# A helical minibinder against YcnE

The starting design is a 90-residue minibinder that meets its target, the putative monooxygenase YcnE from Trichococcus, with two helices.

Target sequence: MIVINAEFNIMPEQKQQFLNEISELIQASKQEEGCLSYQLYEAITDENNFVMVEKWENPQAIELHNATSHLQNFAKKVPDYSRDAPKITVSFVKE

Starting binder sequence: SKEERELREFRIAFIISYKIAHGMLTLIKNAKPKPPKEKLEKVKRFLQVYKKEPEQVGKERKEPEVQKLVAEMLKKYDELEKKIDEKIAQ

Predicted starting complex, target first:
């Protein structure tokens, strides 16, 4: 199993647009083969910081996800609502 | 091994980070009218952040296969940066 953490620091004035668009990404990603979990969390003490916690069966599932139109469409818009470059952390974990 | 696992994690993190960088460039390349200079500079700044991890790995890990991998990753980011710089200069 592979865990991906994608951390976002969102500009406050763009938060609603971010939430609308990332909800579409979440909905589509949950339908992908090998997607075990795809959930967004907001920091309680910092309302503009989010983490997407993704769980994937294997590296091939991640490669296919990375090629989807729903990820590509989201990736294009990142500079419109993110203050900083999204921080990507990858961890291989035993089932 | 721990070192093999970390290298696999690094490769996957690069693939994802590069896809984000490439996606941002696609928006900029096709935008009409030309994006504001501030947005182009922001995208360049994000790209510079993504280059930091391969650069650090290249300093820490001197194995020839790791050096080759880092060089390939940095080359891909440098190609994107060149396109961003060309757009800024227009």
């Amino acid at each position: 199993m592979i865990v991906i953490n994608a951390e976002f620091n969102i500009m406050p004035e763009q938060k609603q647009q971010f939430l609308n668009e990332i909800s579409e990404l979440i909905q589509a990603s949950k339908q992908e083969e090998g997607c075990l979990s795809y959930q967004l969390y907001e920091a309680i003490t910092d309302e503009n910081n989010f983490v997407m916690v993704e769980k994937w069966e294997n590296p091939q599932a991640i490669e296919l996800h990375n090629a989807t139109s729903h990820l590509q469409n989201f990736a294009k818009k990142v500079p419109d609502y993110s203050r900083d470059a999204p921080k990507i952390t990858v961890s291989f974990v035993k089932e | 091994s721990k070192e093999e696992r970390e290298l696999r994690e690094f490769r996957i993190a690069f693939i994802i980070s590069y896809k984000i960088a490439h996606g941002m460039l696609t928006l900029i390349k096709n935008a009409k009218p030309k994006p504001p200079k501030e947005k182009l500079e922001k995208v360049k700044r994000f790209l510079q952040v993504y280059k930091k991890e391969p650069e650090q790995v290249g300093k820490e890990r001197k194995e020839p296969e790791v050096q080759k991998l880092v060089a390939e990753m940095l080359k891909k980011y440098d190609e994107l940066e060149k396109k961003i710089d060309e757009k800024i200069a227009q």

Helix 1 of the binder lies across a largely nonpolar surface formed by the target's strand residues I4, I88, V90 and F92 and helical residues P59 and I62, then continues toward target K76 and P79. Helix 2 follows the target from P79 through the loop that runs from S82 to P86.

All structures and changes in binding described here come from computation, not from measurement. Each trial makes one substitution in the reference, meaning the best design so far, and is compared with it.

## Along helix 1

In trial 1, according to the structural model, R to N at position 8 leaves binding essentially unaffected. Both side chains touch target F92, which suggests that the length and charge of arginine add little here. The starting design remains the reference.

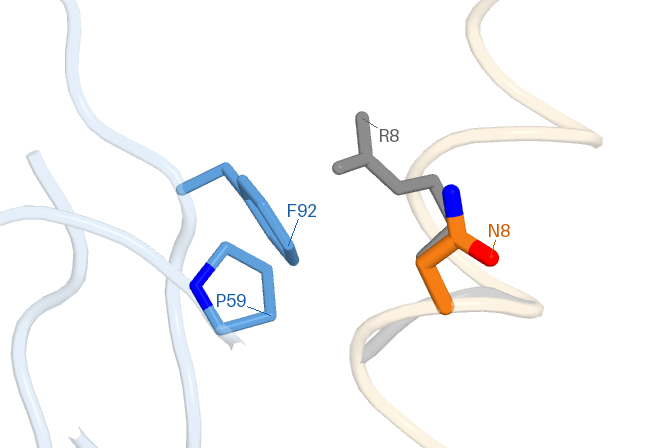
R to N at position 8 near target P59 and F92, with the old side chain in gray, the new one in orange and target residues in blue. Only one of the repeated predictions is pictured each time, with dashes for its possible hydrogen bonds; the text follows the consensus of the predictions, so the two can differ.

Once L to Q at position 27 is introduced in trial 2, the design becomes a tighter binder in the prediction. Leucine simply rests against target K76, whereas glutamine keeps that contact and hydrogen-bonds to the K76 backbone. An amide probably suits this spot because it can engage a polar group that leucine cannot. This variant becomes the reference.

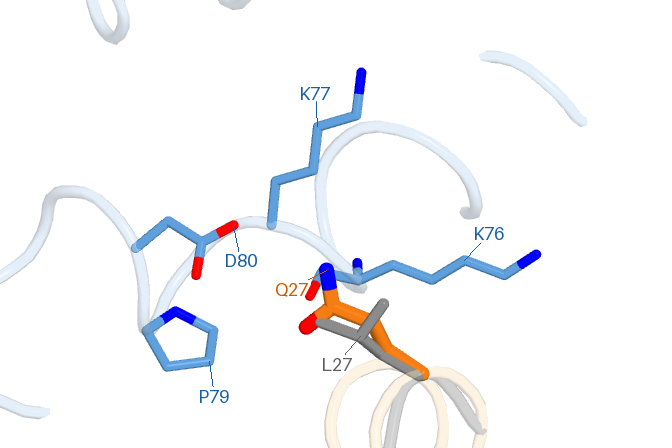
L to Q at position 27, with target K76, K77, P79 and D80.

For the variant in trial 3, I to L at position 15, predicted affinity stays about level. Isoleucine lies against target N66, while leucine hydrogen-bonds to N66 through its own backbone. The two isomers appear interchangeable, and the reference keeps I15.

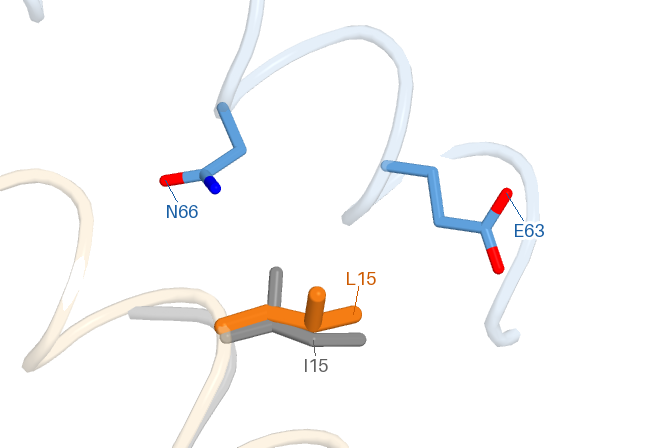
I to L at position 15, with target E63 and N66.

In trial 4, the predicted effect of E to D at position 9 is stronger binding. Glutamate touches target V90, S91 and F92 and hydrogen-bonds to the F92 backbone. The shorter aspartate only touches F92, and the binder shifts. Binder A13 and I16 now meet target V90, and binder I20 reaches target I4, while binder R5 and R8 leave target F92 and binder I12 leaves target I62.

The gain plausibly comes from this reseating of the nonpolar face of helix 1, since position 9 itself loses contacts. The reference now carries both D9 and Q27.

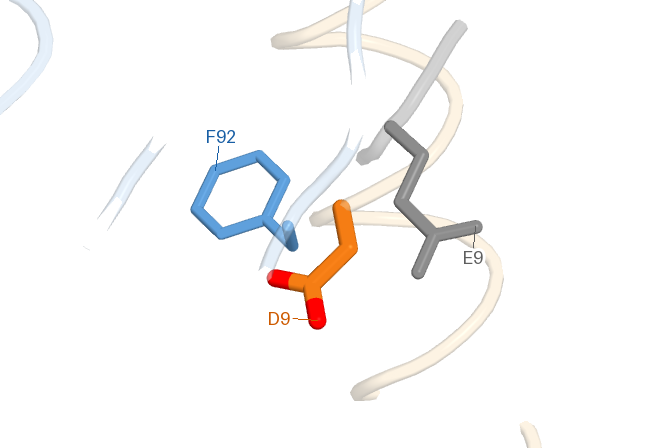
E to D at position 9 beside target F92, with the old binder laid onto the new pose.

According to the model, A to I at position 13 decreases binding in trial 5. Alanine sits against target V90, and isoleucine reaches both V90 and F92. However, the binder moves: among other rearrangements, its I16 trades target V90 for I4, its I20 loses target I4, and its M24 trades target A75 for P79. The larger side chain may prop the helix away from its close fit, so the reference keeps A13.

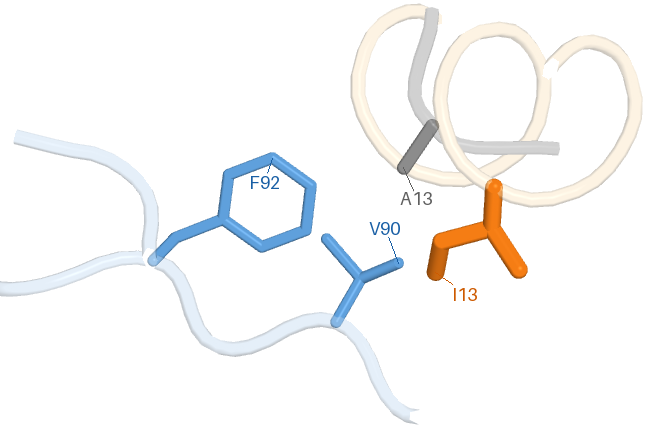
A to I at position 13 near target V90 and F92, with the old binder laid onto the new pose.

## The target's surface from K76 to I88

With F to Y at position 46 in trial 6, the binder is expected to be neither tighter nor weaker. Both rings lie against target P79, D84, A85 and P86. The tyrosine adds a hydrogen bond to the backbone of target S82, but this may only repay the cost of taking its hydroxyl out of water. F46 stays.

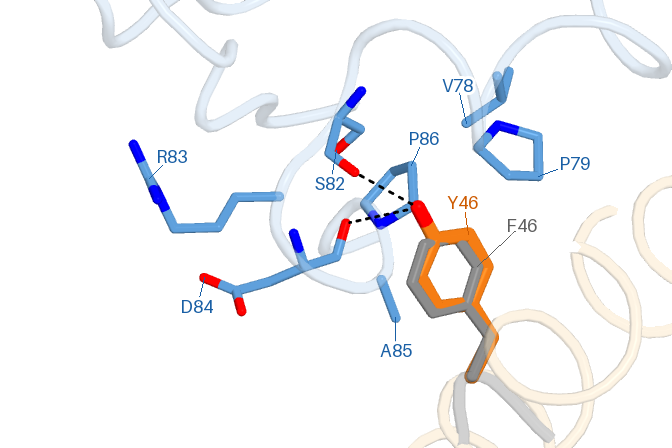
F to Y at position 46, with the target's V78, P79 and S82 to P86.

For Y to I at position 50, in trial 7, computed affinity holds roughly steady. Tyrosine touches target A85, P86 and I88 and hydrogen-bonds to the P86 backbone, whereas isoleucine retains only A85. The ring and its hydrogen bond therefore seem dispensable when isoleucine takes their place. The reference keeps Y50.

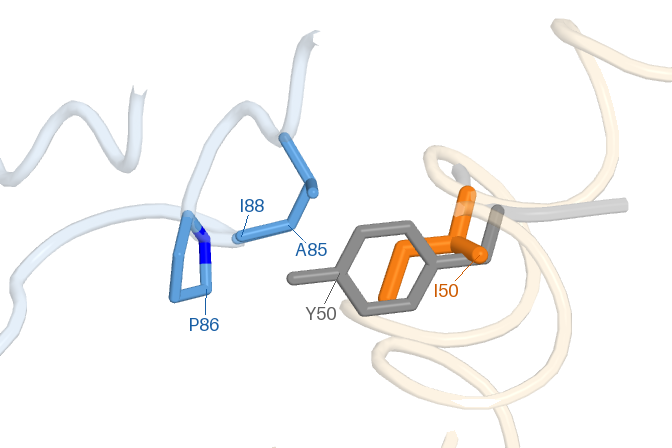
Y to I at position 50, with target A85, P86 and I88.

In trial 8, I to K at position 28 is predicted to make binding much weaker. Isoleucine nestles against target K76 and P79, but lysine only grazes K76. Nearby, binder Q27 loses target Q72 and binder A31 loses target K76, although binder K42 and F46 pick up target R83. Losing a nonpolar fit against the proline, while bringing a positive charge near the target's lysine, could account for the drop. I28 is retained.

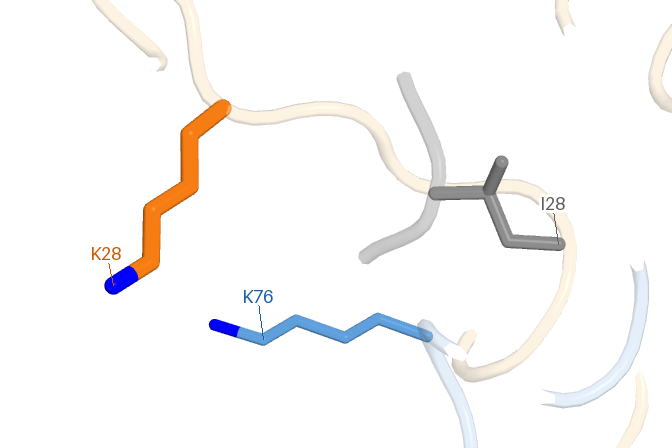
I to K at position 28 beside target K76, with the old binder laid onto the new pose.

The structural model has F to M at position 46 sharply decreasing binding in trial 9. Methionine keeps target D84 and A85 and adds S82, but loses P79 and P86. The binder also shifts, giving up the helix 1 contacts with target V90 and I4 that arrived with D9. Since tyrosine is tolerated and methionine is not, this position probably needs a flat aromatic ring that spans both prolines. The reference is unchanged.

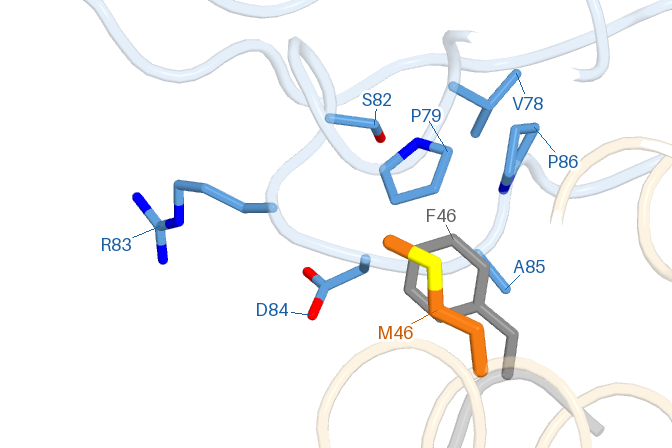
F to M at position 46, with the target's V78, P79 and S82 to P86.

## The middle of helix 1, and helix 3

Once I to V at position 20 is introduced in trial 10, the modelled binder holds about as tightly as before. Isoleucine touches target I4 and I88. The shorter valine keeps only I88, while binder I16 gains target I2. Direct contact between position 20 and target I4 thus appears optional. The substitution is not carried forward.

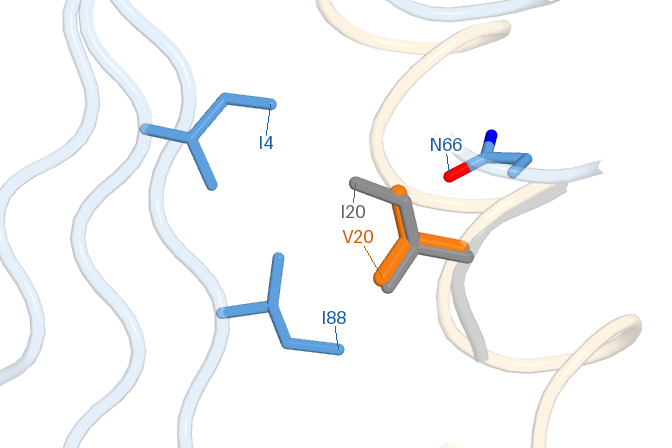
I to V at position 20, with target I4, N66 and I88.

In trial 11, predicted affinity falls steeply for I to V at position 16. Isoleucine bridges target I62 and V90, whereas valine touches I88 instead, in a shifted pose. Binder A13, I20 and M24 lose target V90, I4 and A75, respectively. Removing one methylene group is tolerated a helical turn away, so the cost here suggests that position 16 must fill its space closely to hold the helix in place. I16 stays.

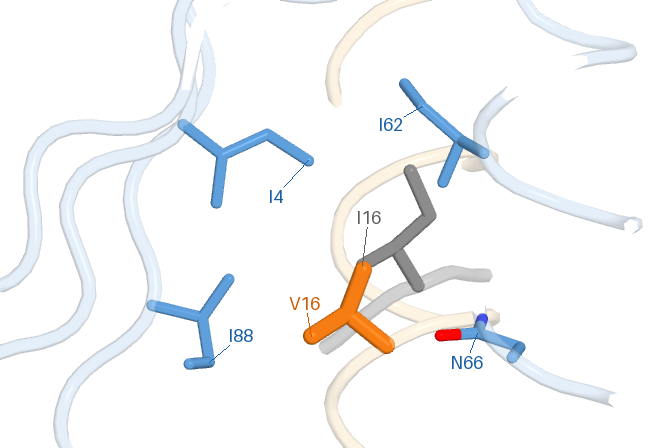
I to V at position 16 among target I4, I62, N66 and I88, with the old binder laid onto the new pose.

The expected effect of E to F at position 72 of the binder, in trial 12, is far weaker binding in the model. This position is in helix 3, and neither side chain makes a lasting contact with the target. Even so, the pose changes, and binder A13, I16 and I20 lose their contacts with target V90 and I4. Direct contacts do not explain this, though an effect on the binder's own fold is possible. The reference keeps E72.

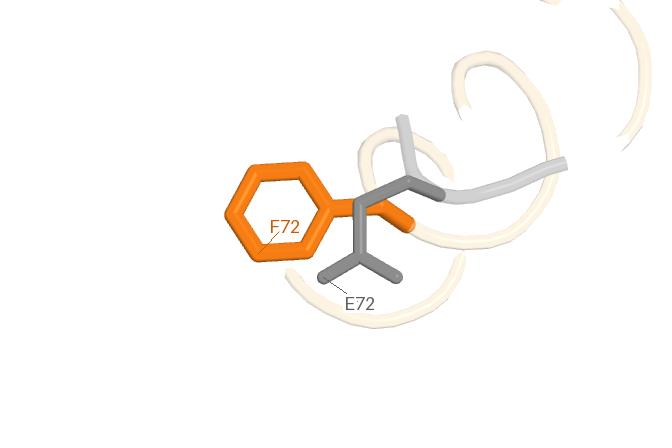
E to F at binder position 72, with no target residue close enough to be drawn.

## The loop after helix 1, and helix 2

In trial 13, the model finds binding little affected by A to R at position 31. Alanine touches target K76. Arginine does too, adding a hydrogen bond to the K76 backbone and a salt bridge with target D80. Meanwhile, binder K39 loses its own hydrogen bond to that backbone, and binder F46 loses target P86. The gains and losses may cancel, and A31 stays.

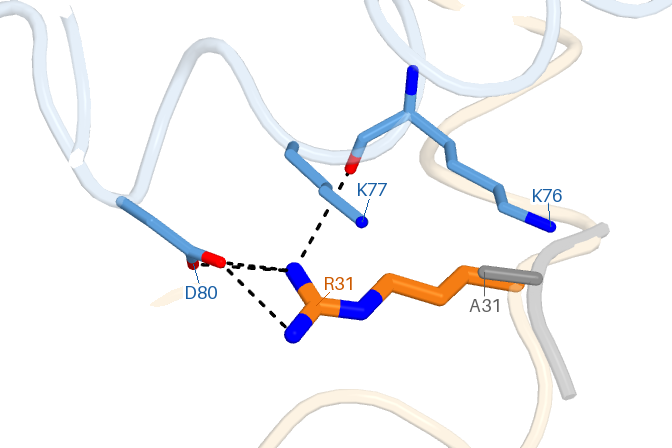
A to R at position 31, with target K76, K77 and D80.

With Y to V at position 50 in trial 14, the design is predicted to become a much weaker binder. Valine gives up tyrosine's contacts with target P86 and I88, including the hydrogen bond, and only brushes A85. Isoleucine also lacks P86 and I88 but is tolerated, so the requirement may be enough reach to sit firmly against A85. Y50 is retained.

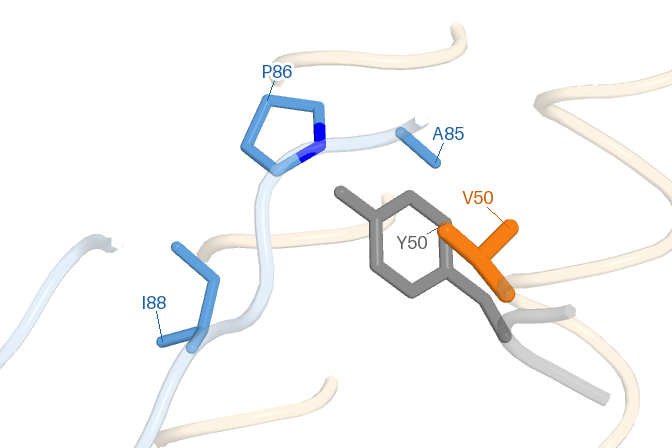
Y to V at position 50, with target A85, P86 and I88.

## Side chains and charge on helices 1 and 2

For K to A at position 19, in trial 15, computed affinity drops a long way. In the reference, the lysine forms a salt bridge with target E63. Alanine cannot, and instead touches target N66 while its backbone hydrogen-bonds to target Q72. The binder shifts, and its A13, I16 and I20 again lose target V90 and I4. The salt bridge may help tether helix 1 in position, and the reference keeps K19.

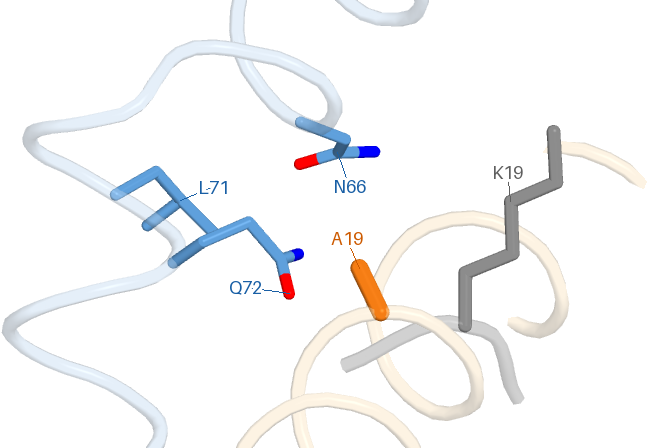
K to A at position 19 near target N66, L71 and Q72, with the old binder laid onto the new pose.

In trial 16, D to N at position 9 is expected to weaken binding. Aspartate touches target F92, while asparagine touches V90, in a shifted pose that undoes the same helix 1 contacts with target V90 and I4. Asparagine matches aspartate in size and glutamate matches it in charge, yet both fare worse, which suggests that shortness and negative charge matter together. No salt bridge appears to explain the role of charge. D9 stays.

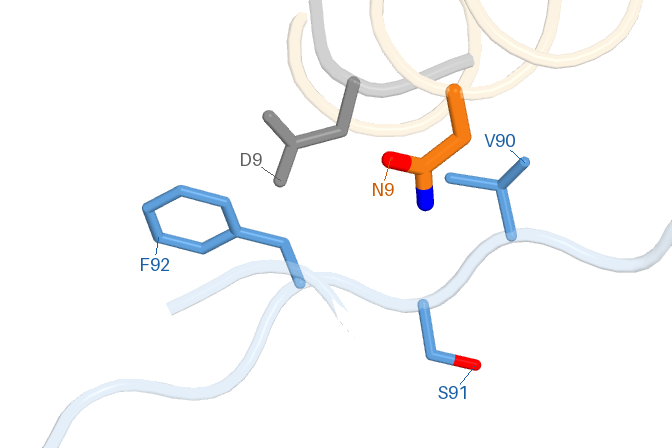
D to N at position 9 near target V90, S91 and F92, with the old binder laid onto the new pose.

According to the structural model, K to R at position 39 makes no real difference to binding in trial 17. Both residues lie against target P79 and form a salt bridge with target D80, though arginine lacks lysine's hydrogen bond to the target's K76 backbone. Either long, positive side chain seems to serve, and K39 is kept.

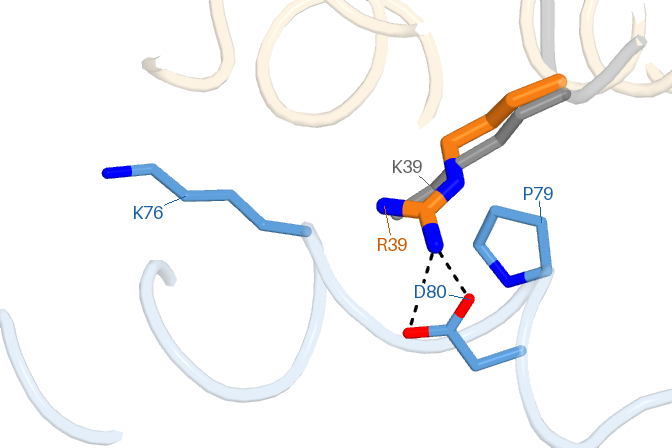
K to R at position 39, with target K76, P79 and D80.

Once I to K at position 20 is introduced in trial 18, predicted binding is neither appreciably tighter nor weaker. Lysine preserves the contacts with target I4 and I88 and adds a salt bridge with target E54, while binder I16 gains target I2. Its hydrocarbon stem probably stands in for isoleucine, with the salt bridge offsetting the cost of bringing a charge into the interface. As valine also works, this position appears permissive. The reference keeps I20.

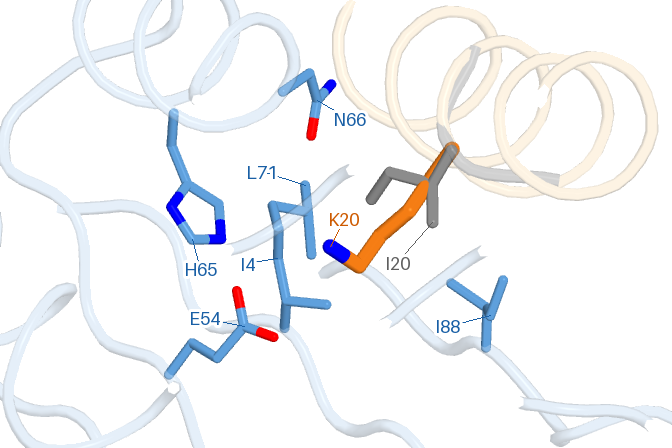
I to K at position 20, with target I4, E54, H65, N66, L71 and I88.

## The interface as a whole

The best design overall is the one from trial 4, which carries L to Q at position 27 and E to D at position 9. It is predicted to bind better than the starting design, and its interface is modelled with confidence.

Final binder sequence: SKEERELRDFRIAFIISYKIAHGMLTQIKNAKPKPPKEKLEKVKRFLQVYKKEPEQVGKERKEPEVQKLVAEMLKKYDELEKKIDEKIAQ

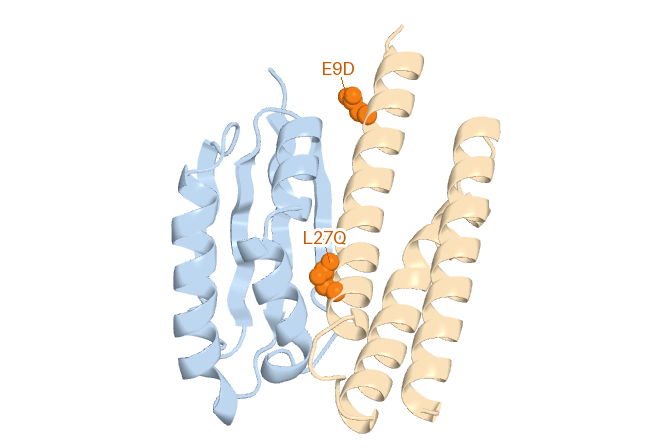
The whole final complex, with the target in pale blue, the binder in pale orange and the side chains that differ from the start as orange spheres.

Against the target's I62, V90 and F92, the predictions favor a closely seated helix 1, with aspartate at binder position 9, a small alanine at 13 and isoleucine at 16. They also favor lysine at 19, paired with target E63. Binder positions 8, 15 and 20 accept the alternatives tried.

Around the target's K76, P79 and D80, the predictions favor nonpolar isoleucine at binder position 28 and glutamine over leucine at 27, although in the final pose that glutamine rests against target Q72 and no longer shows its hydrogen bond to K76. Lysine or arginine at 39 can pair with target D80. Along the target's loop, the preference is for an aromatic ring at binder position 46, spanning target P79 and P86, and for tyrosine or isoleucine at 50, reaching target A85.

The predictions argue against added bulk at binder position 13, valine at 16 or 50, lysine at 28, methionine at 46, and removal of the charge at 9 or 19. Even phenylalanine at 72, away from the interface, is disfavored. Extra hydrogen bonds and salt bridges often bring no predicted gain, while most of the predicted losses come with helix 1 slipping from its fit against target V90.